The target is a cupin type-2 domain-containing protein from the Nitrospinae/Tectomicrobia group.

Target sequence: MGFHKWDDFPRRPNIRKGTWRRVIATENVTVQRGEMEPGVTFDGSVHRHPEDQMIIVLEGKMRIRIGDEEDWIDPGDVAVIPGNVFHGGVGVGSDGAEYIEIISGGRMDYLPGYVGPPKNEFKGPGE

Starting binder: DEEFKVLIENDIYEHRSPYIMTLENLKAFVEALSELFDKKLSSIEKKIDNDRFYIEPGDYYEVYIELDGKVSAVFSSKETLKELVETLKKELNQ

Backbone model:
């Protein structure tokens, strides 16, 4: 509740080297502010989870695979990822990217101290 | 038929996930990590029937675990995985 600044939330590494995340969540919505440094590499892996997800690019650009489709997202534009559809980052612009992810529901697996099954199901390059 | 519950720490998310492994899976998992460490491999893959472990070193090791047709991933420090291996070796030697 209330008004919050992203700088007050911990900046933590994300899955890929050179990527970072900050998370604000309620019981019903999770919002993640992501950063991708220039030159981040992608191995083609994708994942899925039951929650719907939207990605809004703030600066730079990023390329996302959603199911069988793949495209760039420019600042101000949105990617819509229905629940249980495989998706993942596949590219980043030469200046990197900053983006917002909105995920339906509270992502309990983002809490330090969570004990339970992994929520993300993965596919590629370990496949 | 014997099953083992292996609790693996994900150091990126600071959480822990259980994996149910047969004895064959457990031995293959321990062998994969031990070979990766001892031989300083850039990756390793172990397959047991339809199950699979695929592991890549890094700042966080990427541990892909395929059991019962579902692939999950754990991102763990080298220290986390070394401690896990030592624990699992002790259990296998009982």

All structures and binding outcomes here are computed estimates, and none has been measured.

What does Y54→E + Y64→R do to the starting binder, whose Y54 rests on target G126 and Y64 on target F122 and G126?

Result: The predicted effect is negative, and the mutant cannot be placed reliably. Charged side chains may be poor substitutes for rings on this loop. The starting binder remains the working design.

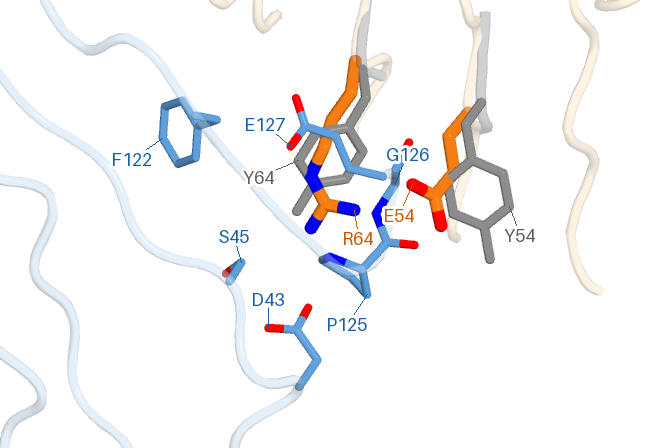
Y54→E + Y64→R overlaid on the earlier pose near target F122 and G126, with old side chains gray, new ones orange and target residues blue. Dashes in these pictures mark polar contacts in a single prediction; a bond that most other predictions lack is treated as absent in the text.

Binder loop residue I12 lies against target N14 and I15 and hydrogen-bonds to R21 through its backbone, while S72 touches target P118. How does I12→V + S72→Y fare?

Result: Predicted binding is essentially unchanged, so the working design stays. Both positions keep their contacts, and binder Y64 reaches target G124. Valine, also branched and nonpolar, seems an adequate substitute for isoleucine.

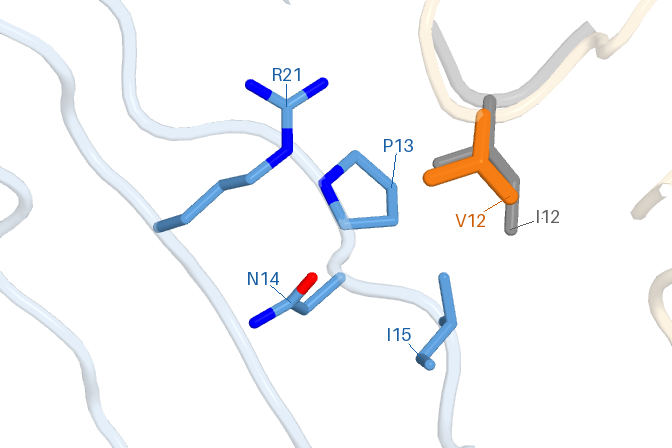
I12→V beside target N14, I15 and R21.

What about Y13→Q + S72→D, where Y13 meets target I15, R21 and Y110, and S72 meets target P118?

Result: The pair is predicted to diminish binding and is dropped. Its pose is uncertain. Glutamine lacks tyrosine's broad ring, and aspartate brings a charge to a proline contact, so either could be responsible.

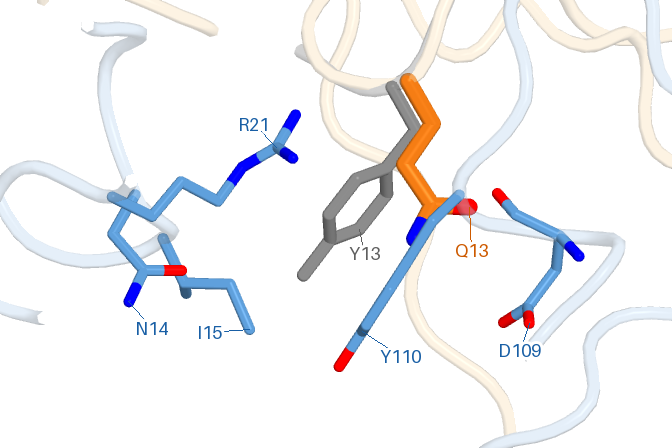
Y13→Q overlaid on the earlier pose near target I15, R21 and Y110.

Binder H15 touches target D109 and Y114 and hydrogen-bonds to the D109 backbone, while binder R16 pairs its backbone with target Y114 and G116. What comes of H15→N + R16→K?

Result: The predicted effect is neutral, and neither mutation is kept. N15 retains the hydrogen bond and the Y114 contact but no longer packs against D109. K16 preserves the backbone pairing and the positive charge, which probably makes it an easy exchange.

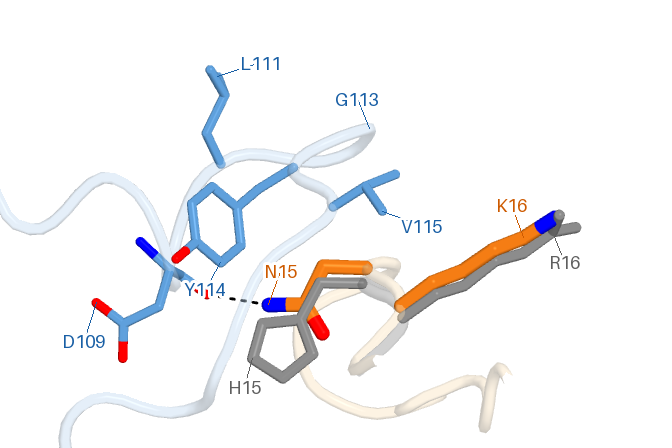
H15→N + R16→K near target D109 and Y114.

How does the binder take I12→Y + A73→D, with I12 against target N14 and I15, and A73 against target F122?

Result: The predicted effect is negative, with no dependable pose, and the mutant is set aside. Tyrosine may be too bulky at 12, or aspartate may be costly to bury against a phenyl ring.

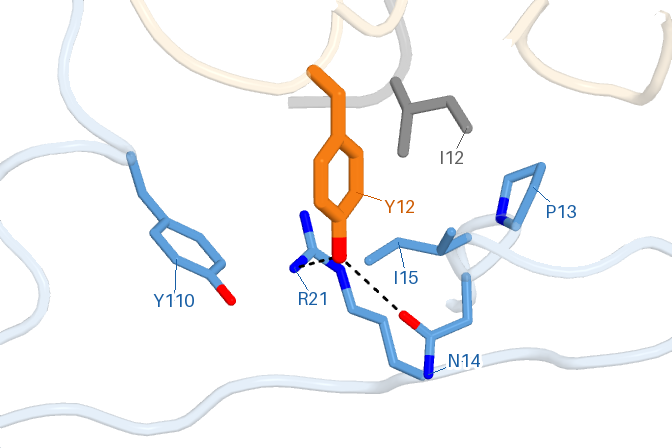
I12→Y near target N14, I15 and R21.

Binder P18 rests on target G116, and binder E62 sits near the like-charged target D43. What follows from P18→A + E62→K?

Result: This is predicted to boost binding greatly, and it becomes the working design. Unlike proline, alanine has a backbone NH, and A18 now hydrogen-bonds to the G116 backbone. K62 turns a repulsion into a salt bridge with D43. Both plausibly help, though their shares are unknown. Binder R16 and V71 also gain contact with target V115 and G124, respectively, while binder S17 lets go of G116 and P118, and binder R52 of G126.

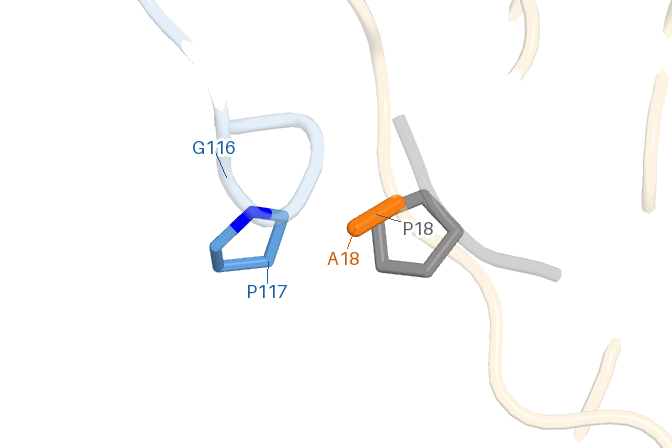
P18→A beside target G116 and P117.

What happens with D1→H + H15→N, given that D1 has no steady target contact and H15 meets target D109 and Y114?

Result: Predicted binding diminishes sharply, so the pair is discarded. H1 makes no steady contact either. N15 hydrogen-bonds to the backbones of target D109 and L111, and binder Y13 loses touch with target I15. These modest shifts do not explain so large a drop.

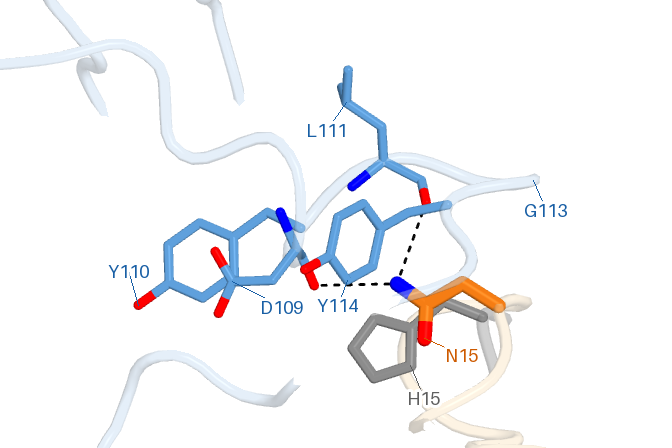
H15→N near target D109, L111 and Y114.

Binder K62 forms a salt bridge with target D43, and binder G69 only grazes target E121. How does K62→E + G69→R turn out?

Result: The predicted effect is strongly negative, no clear binding arrangement emerges, and the working design stands. Glutamate would restore the repulsion with D43, although losing a flexible loop glycine could also hurt.

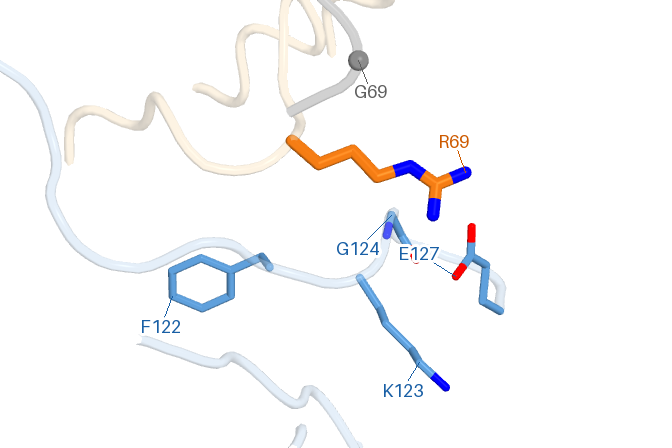
G69→R overlaid on the earlier pose near target F122, K123 and E127.

What does R16→I + Y54→M bring, when R16 pairs with the target backbone and touches V115, and Y54 now rests on target P125?

Result: It is predicted to diminish binding and is not adopted. Both new residues keep those contacts, but binder E56 ends up near target D43. That repulsion, the lost positive charge or the lost ring might account for the decline.

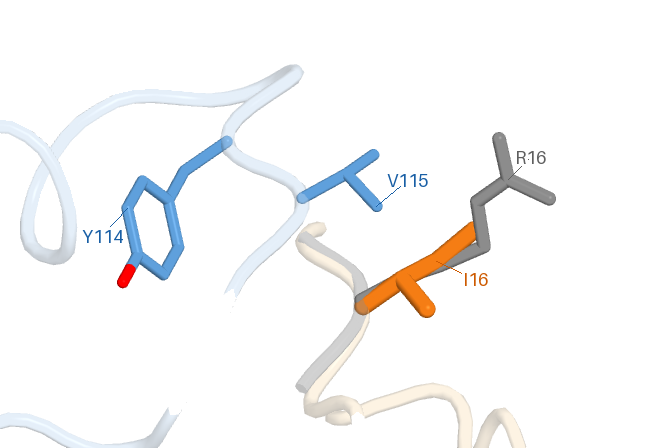
R16→I beside target Y114 and V115.

With binder I12 against target N14 and I15, and binder A73 against target F122, what is the effect of I12→Q + A73→F?

Result: A large loss of binding is predicted, the pose is unresolved, and neither mutation survives. Position 12 may need a compact nonpolar side chain, and position 73 may lack room for a ring.

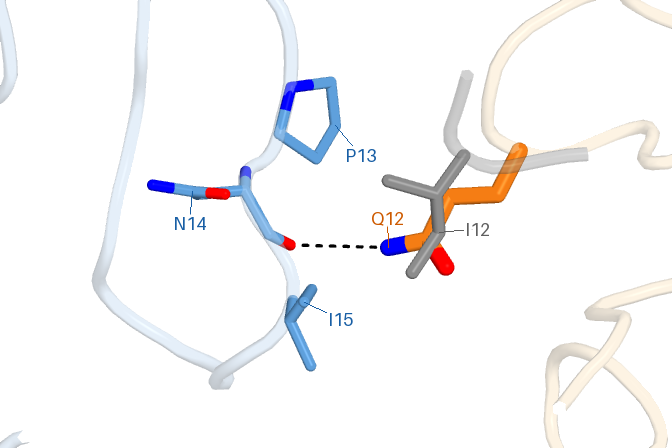
I12→Q near target P13, N14 and I15.

Binder R16 runs alongside target Y114 to G116, and binder Y19 lies on target P118. Where does R16→M + Y19→E lead?

Result: The predicted effect is markedly negative, without a trustworthy pose, so the working design is unchanged. Aromatic rings pack well on proline, which glutamate is unlikely to match. Removing the charge at 16 may also contribute.

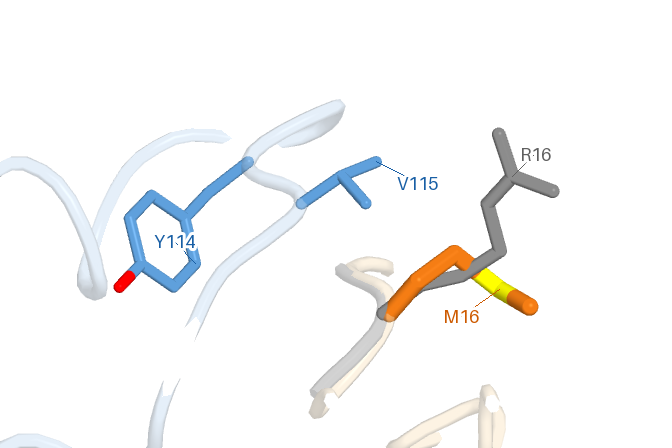
R16→M near target Y114 and V115.

How about A18→H + K62→R, where A18 hydrogen-bonds to target G116 and K62 pairs with target D43?

Result: This mutant is predicted to diminish binding and is left behind. H18 keeps the backbone bond and adds contact with target P117. R62 keeps the salt bridge but approaches the target's own R16, and that repulsion may offset the attraction.

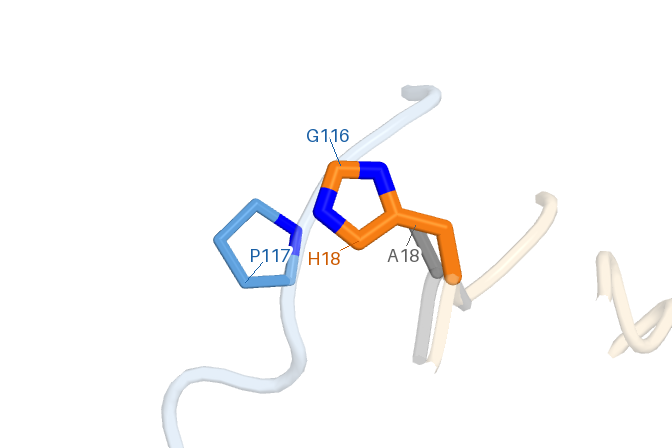
A18→H beside target G116 and P117.

Binder E14 forms a salt bridge with target R12, touches P112 and bonds to the G113 backbone, while binder H15 hydrogen-bonds to target D109. What does E14→K + H15→F do?

Result: Binding is predicted to diminish steeply, and the mutant, which has no reliable placement, is dropped. Lysine would face a like charge in R12, and phenylalanine's side chain cannot donate a hydrogen bond.

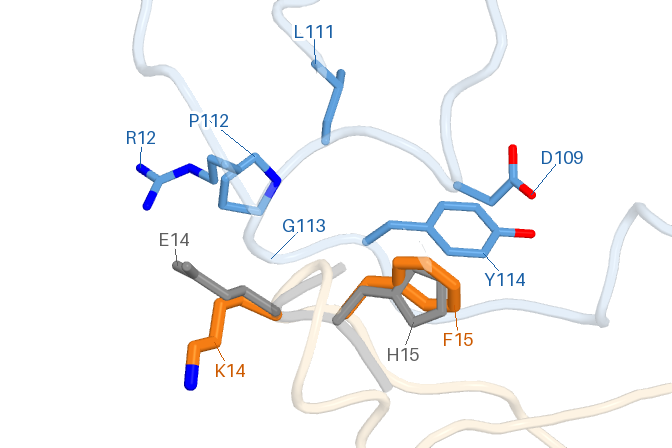
E14→K + H15→F overlaid on the earlier pose near target R12, D109 and Y114.

What is the outcome of H15→N + S72→T, with H15 at target D109 and Y114, and S72 at target P118?

Result: Predicted binding holds about level, and the working design is retained. N15 bonds to the D109 and L111 backbones, and T72 still touches P118, now joined by binder S17. Binder Y13 and V71 lose contact with target I15 and G124, respectively. Asparagine thus seems tolerable, casting some suspicion on D1→H in the earlier mutant.

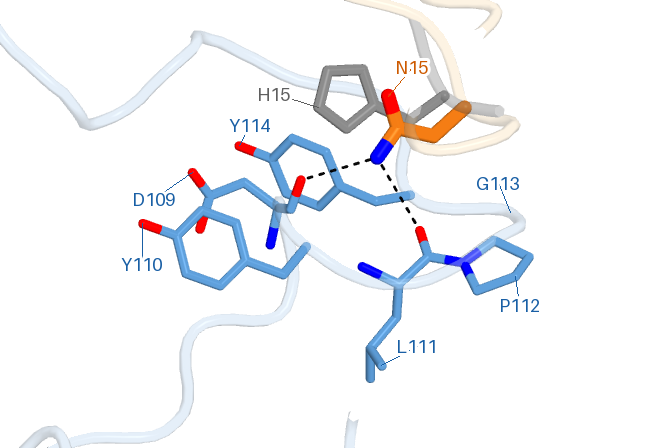
H15→N near target D109, L111 and Y114.

And H15→N + R16→L, which replaces the neighbors that meet target D109 and the Y114 to G116 stretch?

Result: Here the predicted effect is strongly negative, the pose is in doubt, and the pair is rejected. Every mutant with a nonpolar residue at 16 has scored below the working design, suggesting that positive charge matters, though each carries a second mutation.

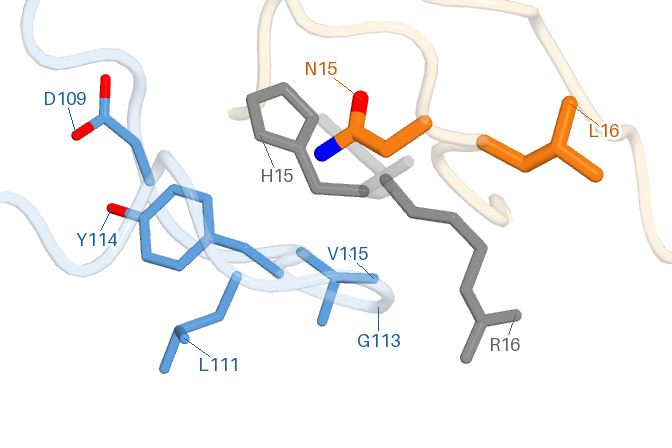
H15→N + R16→L near target D109, Y114 and V115.

Binder V71 pairs its backbone with target F122 and touches F122 and G124, while binder T87, in a helix, has no steady target contact. What results from V71→T + T87→D?

Result: The predicted effect is positive, making this the working design. T71 keeps its hold on F122 but leaves G124, and D87 makes no steady contact. Binder R52 gains a hydrogen bond to the target P125 backbone, while binder E66 comes near the like-charged target E127. The new bond may help, but the contacts do not show which mutation is responsible.

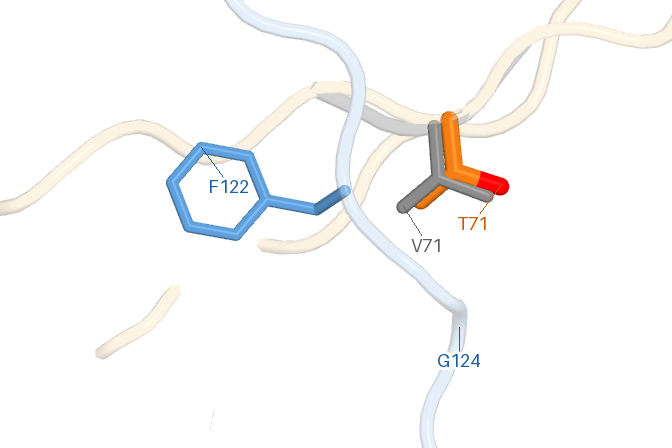
V71→T beside target F122 and G124.

What does R16→K + E66→K do, with R16 along target Y114 to G116 and E66 near target E127?

Result: It is predicted to boost binding, and both mutations enter the working design. K16 keeps arginine's contacts. K66 only brushes E127, but binder R52 now packs against that glutamate and forms a salt bridge with it. Relief of the repulsion is the likelier cause, since R16→K appeared earlier in a neutral pair.

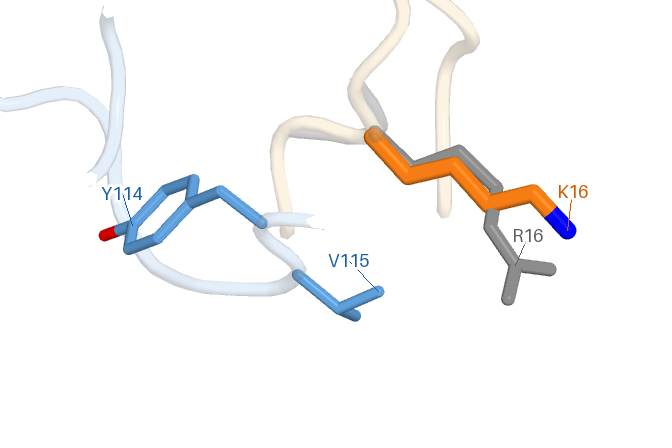
R16→K beside target Y114 and V115.

Binder Y13 spans target I15, R21 and Y110, and binder A18 bonds to target G116. How does Y13→I + A18→E fare?

Result: The predicted effect is heavily negative, so the working design stays. E18 keeps alanine's contacts, but I13 reaches only I15, and binder I12 loses both its contact with target N14 and its hydrogen bond to R21. Removing the ring probably loosens this whole loop, though a cost from E18 cannot be excluded.

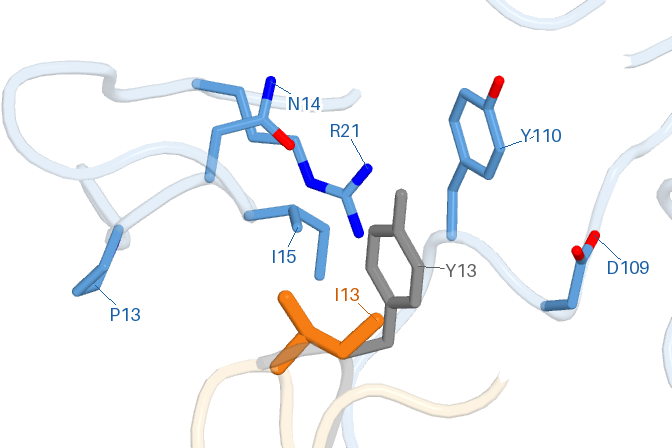
Y13→I near target I15, R21 and Y110.

The best design overall carries R16→K + P18→A + E62→K + E66→K + V71→T + T87→D and is predicted to bind far better than the starting binder.

Final sequence: DEEFKVLIENDIYEHKSAYIMTLENLKAFVEALSELFDKKLSSIEKKIDNDRFYIEPGDYYKVYIKLDGKTSAVFSSKETLKELVEDLKKELNQ

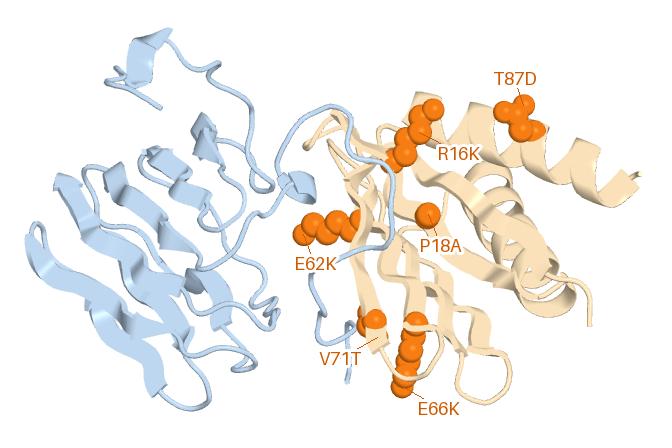
The final complex, with the target pale blue, the binder pale orange and side chains that differ from the start as orange spheres.

What does this target want from a binder? The predictions favor a strand that pairs through binder positions 14, 16 and 18 with the backbone of target G113, Y114 and G116. Along it, they favor glutamate at 14 for target R12, a hydrogen-bond donor at 15, a positive residue at 16 and alanine at 18. Just before it, isoleucine or valine at 12 and tyrosine at 13 suit the patch around target I15 and R21.

Target P118, F122 and P125 appear to suit aromatic partners at binder positions 19, 54, 64 and 75, with a small residue at 73 and a backbone bond from 71. The predictions also favor complementary charges: binder K62 for target D43, and binder R52, with K66 nearby, for target E127. They disfavor acids near those acidic target residues, nonpolar residues at 16, bulk or charge at 73 and loss of the interface tyrosines. Because the mutations came in pairs, each single-position preference remains an inference.